# Side-chain edits in a minibinder against a ParB N-terminal domain

A glutamate stands out in the target site, following a glycine, a leucine and a valine in a loop beside a helix. The target is a ParB N-terminal domain-containing protein from Enterobacterales, possibly one domain of a longer chain, and the binder is a helical miniprotein of 69 residues.

Target sequence: MIKYCFNDKSVSFKLADLTYTKKLPTNFQISKKYTQIKSTILAIGLVEPILVFIDRTDNSVKILDGHLRVEALKDLGEDKVNCLISTTYDTYTPNKKLTG

Starting binder: SDEEALRALLRAMQAGEDDAEVQRLFDELTRRAPDFVREYFGRRPNLEAYFRENPGALAPLFAAFFRRS

Backbone model:
Amino acid sequence: MIKYCFNDKSVSFKLADLTYTKKLPTNFQISKKYTQIKSTILAIGLVEPILVFIDRTDNSVKILDGHLRVEALKDLGEDKVNCLISTTYDTYTPNKKLTG
Amino acid sequence: SDEEALRALLRAMQAGEDDAEVQRLFDELTRRAPDFVREYFGRRPNLEAYFRENPGALAPLFAAFFRRS
């Protein structure tokens, strides 16, 4: 079970229940970026909760930010992750593909 | 606050941001709160192991800034 760096007000979801909202690049697992993310989770735990939106039209929990962190948590054998629930489906995505 | 600045640094590290961005955030925090940085990083052996295994981002700064325990 991984640690969390900060005590945020968050809600836990099963990783398997999260719906991706973007395609990850082919072979993302071998990138320096992904390797660094996974290594930091092991070293210090998860810094930010995963940002999600609960889509009432299909009752899914959609990832707004944190796709690579979700992948890393799955690789590390985690079952659940703390999430912050956004009230809008506005793209929270910055210019960086890694977090969004 | 010092905790908010730390969080921004750790978020950048965990986001896989460029070494230059991580370095800028570390330098800013260290300039503003050197004792806070020394206490936080100096008491976390998992972080020391991370920098030893990931020598690009903060490894030179970690070695120069902190004494060996």
């Amino acid at each position: 079970m991984i640690k969390y760096c900060f005590n945020d007000k968050s809600v836990s979801f099963k990783l398997a229940d999260l719906t991706y909202t973007k395609k990850l690049p082919t072979n993302f697992q071998i990138s320096k970026k992904y390797t660094q993310i996974k290594s930091t989770i092991l070293a210090i735990g998860l810094v930010e909760p995963i940002l999600v939106f609960i889509d009432r039209t299909d009752n899914s929990v959609k990832i707004l930010d944190g796709h690579l962190r979700v992948e890393a948590l799955k690789d590390l054998g985690e079952d659940k992750v703390n999430c912050l629930i956004s009230t809008t489906y506005d793209t929270y995505t910055p210019n960086k593909k890694l977090t969004g | 606050s010092d905790e908010e600045a730390l969080r921004a640094l750790l978020r950048a590290m965990q986001a896989g941001e460029d070494d230059a961005e991580v370095q800028r955030l570390f330098d800013e925090l260290t300039r503003r709160a050197p004792d806070f940085v020394r206490e936080y990083f100096g008491r976390r052996p998992n972080l020391e192991a991370y920098f030893r295994e990931n020598p690009g981002a903060l490894a030179p700064l970690f070695a120069a800034f902190f004494r060996r325990s």

All structures and binding effects here are model predictions, and experiments might show otherwise.

Initially, binder helix 1 lays Leu10 against target Phe6, Ile44 and Val47, while its Arg7 and Arg11 pair with that glutamate, Glu48. Binder Gln14 hydrogen-bonds to the target loop's backbone, and binder helix 4 rests on the target helix around Ala43. Every edit is made in the binder and judged against the parent sequence, the best design up to that point.

## Design 1: p.Ala15Arg

This helix 1 edit is computed to be unfavorable. Ala15 only grazes target Lys33 and Ile37, whereas arginine forms salt bridges with target Glu48 and Asp65, close to the like charge of Arg69. The binder shifts, and its Arg7 loses target Phe6, Asp8 and Glu48. Those losses may outweigh the new bridges, and the edit is dropped.

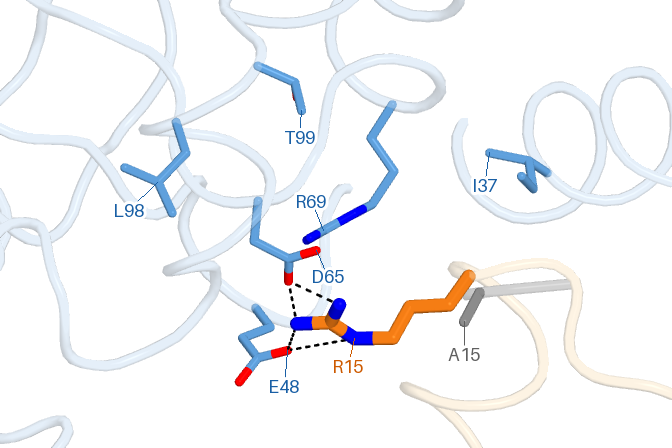
The p.Ala15Arg edit near target Glu48, Asp65 and Arg69, with the old side chain gray, the new one orange and target residues blue. Each close-up shows one of several predicted models, with close polar atoms joined by dashes; the text counts only contacts that most of the models share.

## Design 2: p.Glu3Leu + p.Arg11Met + p.Met13Tyr + p.Tyr50Met

The combination is computed to be roughly neutral, so the parent sequence stays. In helix 1, Leu3 keeps the contact with target Phe6, and Tyr13 retains a backbone hydrogen bond to target Gln36 while adding contact with Thr40. Met11 trades the salt bridge for packing against target Val47, Glu48 and Arg69. In helix 4, Met50 leaves target Ser39 and Thr40, keeps Ala43 and reaches Ile44. New packing plausibly offsets what is lost.

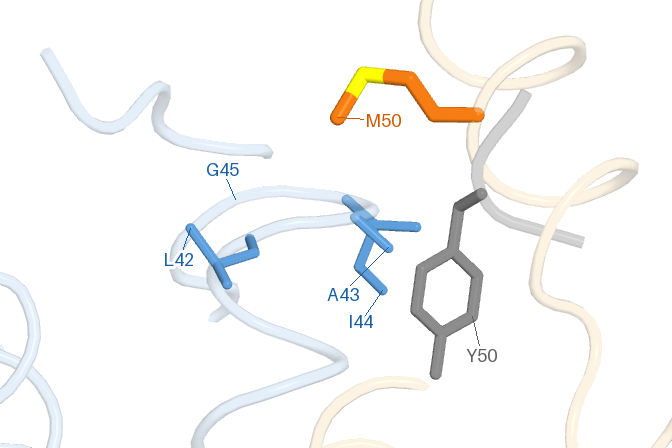
The p.Tyr50Met edit beside target Ala43 and Ile44, with the old binder superposed on the new pose.

## Design 3: p.Arg11Glu + p.Met13Leu + p.Glu17Tyr + p.Asp19Ala

These edits are computed to be strongly unfavorable and are discarded. No reliable binding geometry emerges, so only the earlier contacts offer clues. Glu11 would bring a negative charge toward target Glu48, and Ala19 in helix 2 cannot preserve the salt bridge to target Lys32. Either could matter, as could replacing Met13 and loop residue Glu17, both near target Gln36.

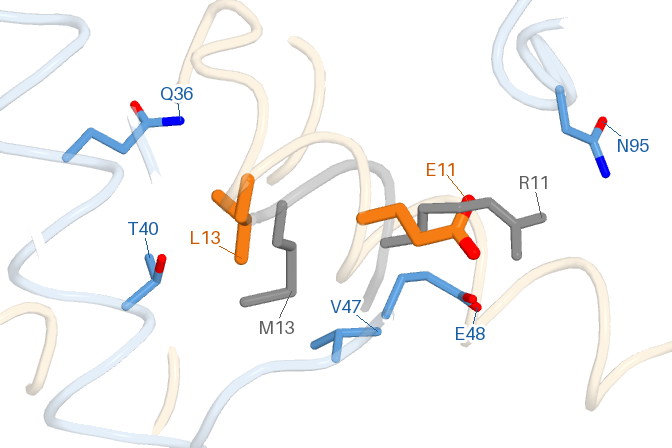
The p.Arg11Glu and p.Met13Leu edits with target Gln36, Thr40, Val47 and Glu48.

## Design 4: p.Arg7His + p.Arg11Tyr + p.Asn46Ser + p.Leu47Ile

The computed effect is unfavorable, and the parent sequence stands. The binder's placement becomes uncertain. Both arginines facing target Glu48 give way to largely uncharged rings, a plausible cause, but the helix 4 residues that touched target Ala43 and Ile44 also change.

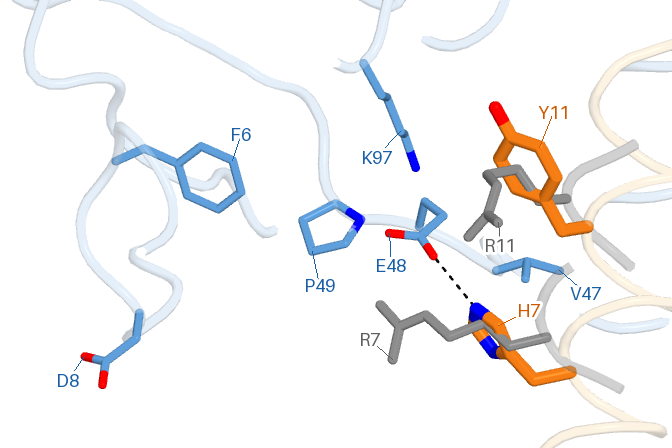
The p.Arg7His and p.Arg11Tyr edits near target Phe6, Asp8 and Glu48.

## Design 5: p.Asn46Glu + p.Pro55Tyr

This helix 4 pair is computed to be favorable and enters the parent sequence. Asn46 lay against target Ala43; the longer, charged Glu46 forms a salt bridge with target Lys3. Pro55 had no persistent partner, but Tyr55 hydrogen-bonds to target Gln36. Binder Tyr40 and Arg44 also gain hydrogen bonds to the target backbone, while Leu10 and Gln14 lose some packing. The benefit cannot be assigned to either edit alone.

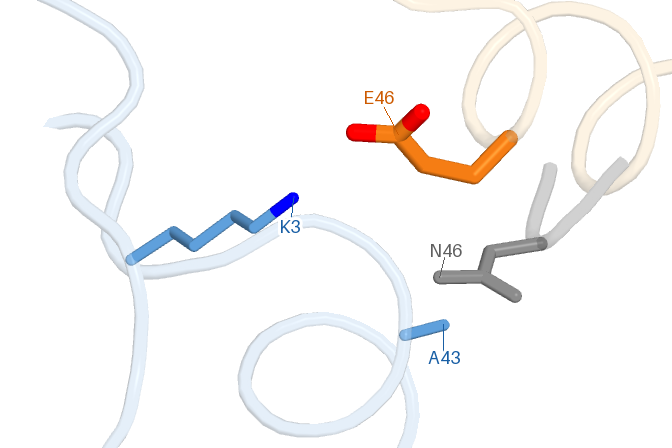
The p.Asn46Glu edit with target Lys3 and Ala43.

## Design 6: p.Leu10Val

This edit alone is computed to be strongly unfavorable. In the parent sequence, Leu10 extends from helix 1 to target Cys5, Phe6 and Val47; with valine, the complex cannot be modelled with confidence. The shorter, β-branched residue probably underfills this nonpolar patch and suits a helix less well. Leucine is retained.

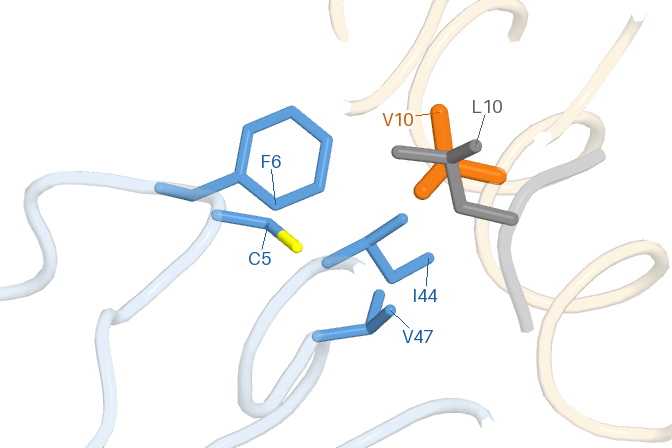
The p.Leu10Val edit among target Cys5, Phe6, Ile44 and Val47.

## Design 7: p.Ser69Gln

Exchanging the last residue is computed to be essentially neutral. Neither serine nor glutamine makes lasting contact with the target from this terminal loop, which fits the lack of effect. The edit is not kept.

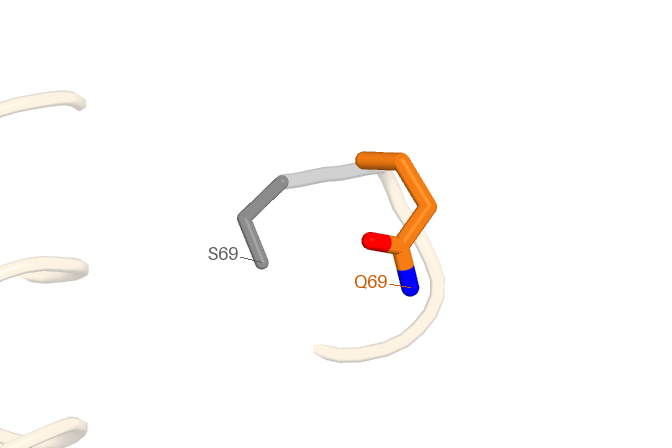
The p.Ser69Gln edit, with no target residue near enough to draw.

## Design 8: p.Arg44His + p.Tyr50Ile + p.Arg52His

Together these are computed to be favorable, and all are carried forward. In helix 4, Ile50 covers the same target Thr40, Ala43 and Ile44 as the tyrosine did, with a compact aliphatic group suited to that mostly nonpolar surface. Position 52 has no steady partner before or after, and loop residue His44 gives up the arginine's hydrogen bond to the backbone of target Ile44.

Elsewhere, binder Arg7, Glu46 and Asn54 gain packing against target Glu48, Ile44 and Gln36, respectively, while binder Tyr40 loses its hydrogen bond. A better overall fit is possible, though the contacts single out no edit.

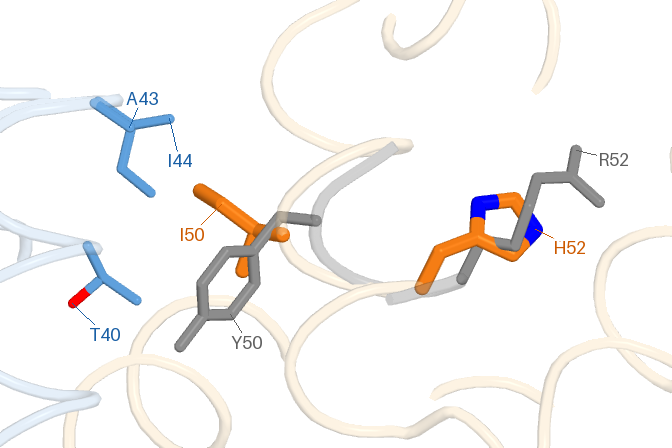
The p.Tyr50Ile and p.Arg52His edits with target Thr40, Ala43 and Ile44, the old binder being overlaid on the new pose.

## Design 9: p.Arg7Met + p.Leu47Phe

A strongly unfavorable effect is computed, and neither edit is adopted. The binder has no dependable placement. Methionine might mimic the packing of Arg7 against target Phe6, but cannot form its salt bridges to Asp8 and Glu48. Phe47 may also be too bulky where leucine met target Ile44.

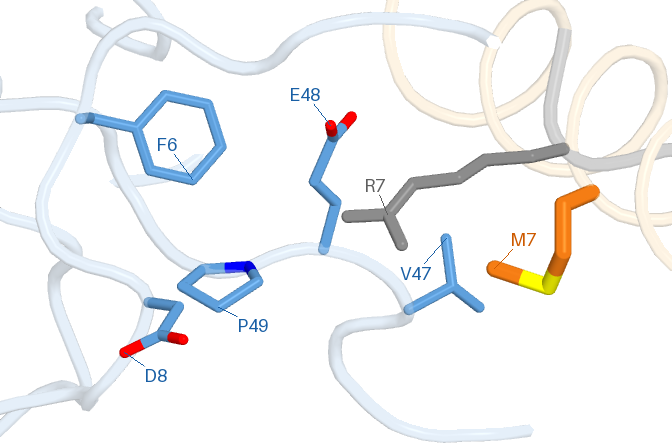
The p.Arg7Met edit facing target Phe6, Asp8 and Glu48.

## Design 10: p.Arg7Lys + p.Arg11Lys + p.Glu46Leu + p.Ile50Val

This set is computed to be strongly unfavorable and is set aside. Lys7 still pairs with target Glu48 and now touches Val47, but loses Phe6 and Asp8. Lys11 touches target Glu48 without a salt bridge. In helix 4, Leu46 keeps target Ala43 but loses Ile44, and Val50 meets only target Ser39.

Despite some gains elsewhere, binder Glu3 and Leu10 leave target Phe6, and binder Gln14 loses its hydrogen bond to target Thr40. Lysine may be a poor substitute for arginine's broad guanidinium group, although the helix 4 edits could be equally responsible.

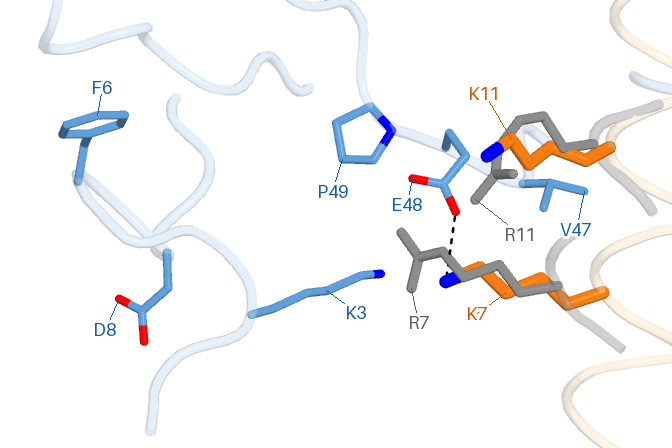
The p.Arg7Lys and p.Arg11Lys edits near target Phe6, Asp8, Val47 and Glu48.

## Design 11: p.Glu3Val + p.Arg7Asp + p.Gly16Ala + p.Asn54Lys

The result is computed to be strongly unfavorable, leaving the parent sequence unchanged. No trustworthy complex is obtained. Asp7 would face the acidic target Asp8 and Glu48, making repulsion a likely contributor. The effects of replacing Glu3 beside target Phe6, and loop residue Gly16 and helix 4 residue Asn54 near target Gln36, cannot be separated from it.

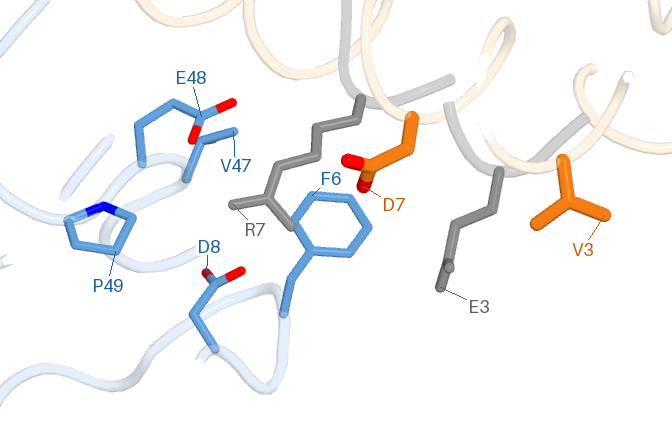
The p.Arg7Asp and p.Glu3Val edits near target Phe6, Asp8 and Glu48, with the variant superposed on the earlier design's pose.

## Design 12: p.Glu3Asp + p.Arg7Phe + p.Leu47Asn

These edits are computed to be strongly unfavorable and go no further. With the pose unresolved, the explanation is tentative. Phe7 offers a ring to target Phe6 but no charge to the neighboring acids, Asp3 has less reach toward that same residue, and Asn47 puts a polar amide where leucine covered target Ile44.

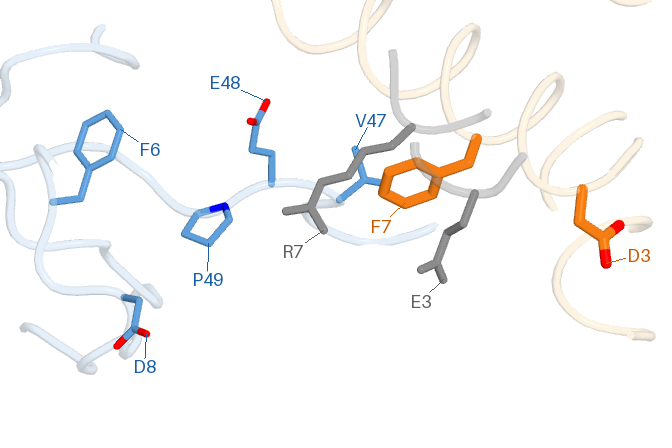
The p.Arg7Phe and p.Glu3Asp edits beside target Phe6, Asp8 and Glu48.

## Design 13: p.Arg7Asn + p.Leu10Trp + p.Arg11Asn

This helix 1 combination is computed to be strongly unfavorable, and the parent sequence is retained. The model finds no convincing arrangement. Short, neutral asparagines cannot replace the salt bridges to target Glu48, and tryptophan may crowd the space that Leu10 fills against target Phe6 and Val47.

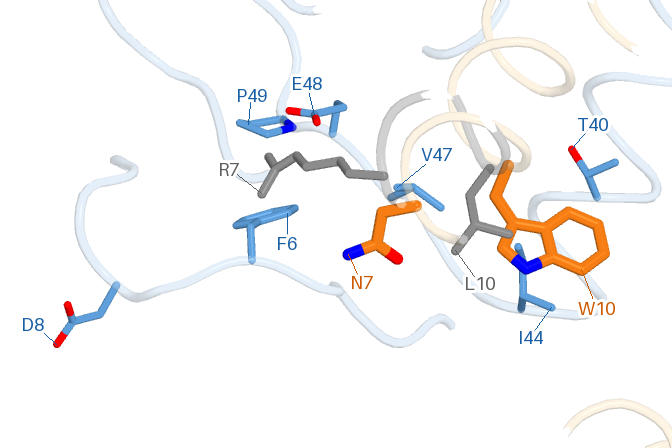
The p.Arg7Asn and p.Leu10Trp edits near target Phe6, Asp8, Val47 and Glu48.

## Design 14: p.Tyr55Glu

On its own, this helix 4 edit is computed to be strongly unfavorable. Tyr55 both hydrogen-bonds to target Gln36 and lies against it, whereas glutamate holds no steady contact. Binder Glu46 and Ile50 also lose target Ile44, and Ile50 loses Ala43, although binder Leu10 and His44 now reach that isoleucine. The ring appears to help seat helix 4, and tyrosine stays.

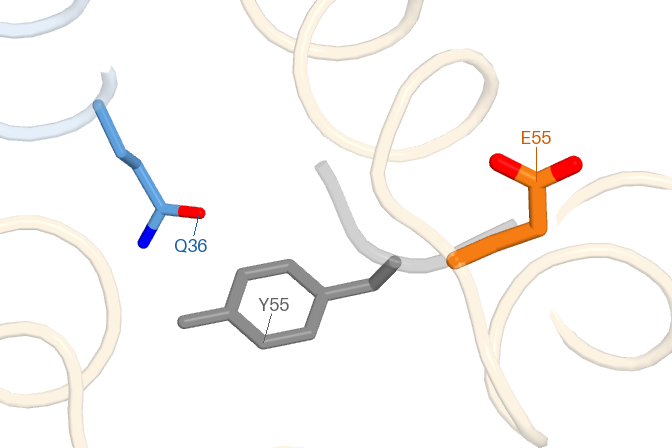
The p.Tyr55Glu edit beside target Gln36.

## Design 15: p.Asn54Leu

The edit is computed to be favorable and joins the parent sequence. Both residues lie against target Gln36, and some packing by binder Arg7, Ile50 and Tyr55 is lost, so the contacts do not explain the gain. Leucine may help through its higher helix propensity or because it is easier to bury than an amide.

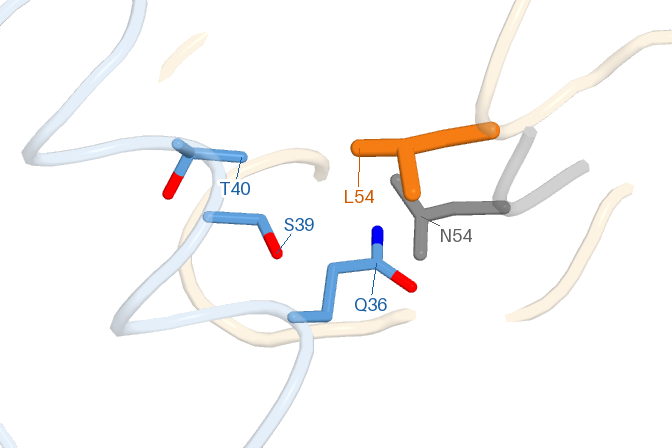
The p.Asn54Leu edit with target Gln36, Ser39 and Thr40.

## Design 16: p.Ala15Arg + p.Arg32Ala + p.Val37Ala + p.Pro60Glu

A favorable effect is computed, and the edits are kept. Where alanine only brushed target Lys33, Arg15 again bridges target Glu48 and Asp65 near Arg69. Binder positions 32, 37 and 60, in helices 2, 3 and 5, have no stable target contact before or after.

The pose shifts: binder Leu10 gains target Ile44, binder Gln14 gains target Ile41, and binder Asp19 pairs with target Lys32. Binder Glu3 and Leu6 leave target Phe6, and binder Arg7 loses target Asp8. Since p.Ala15Arg alone was unfavorable in design 1, the difference may lie in the edits accumulated since or in those accompanying it.

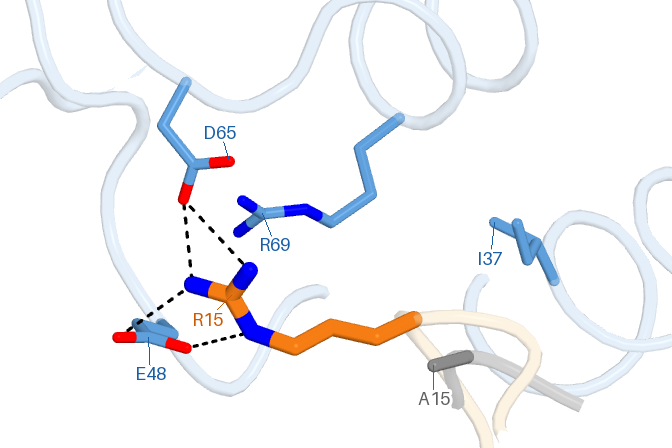
The p.Ala15Arg edit with target Ile37, Glu48, Asp65 and Arg69.

## What the predictions favor at this site

Design 16 is the best overall, computed to be far more favorable than the starting binder, with a confidently modelled interface.

Final binder: SDEEALRALLRAMQRGEDDAEVQRLFDELTRAAPDFAREYFGRHPELEAIFHELYGALAELFAAFFRRS

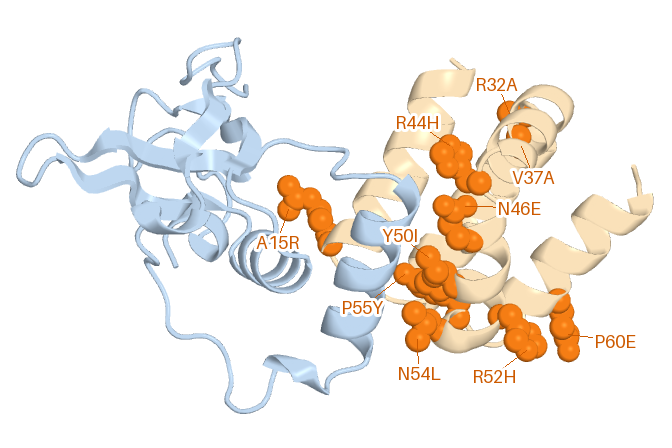
The final complex, with the target pale blue, the binder pale orange and side chains that differ from the start shown as orange spheres.

The predictions favor arginines on helix 1 facing the acidic patch around target Glu48. Binder Arg11 and Arg15 supply the final salt bridges, although Arg15 depends on context and methionine at 11 was tolerated in one combination. Every design replacing Arg7 was unfavorable, but each carried other edits, and Arg7 is not among the final contacts.

Target Ile44 and Val47 call for medium-sized nonpolar partners, with binder Leu10 touching both and binder Leu47 covering the isoleucine. Binder Gln14, never edited, hydrogen-bonds to the backbone of target Gly45 and Val47. Along the target helix, the models favor binder Leu54 and Tyr55 at Gln36, with binder Ile50 against Ser39 and binder Asp19 opposite Lys32.

The clearest changes to avoid are valine at binder position 10 and glutamate at 55, each strongly unfavorable by itself in the predictions. Evidence from combined edits also argues against acidic residues at binder positions 7 or 11, and against replacing both of those arginines at once.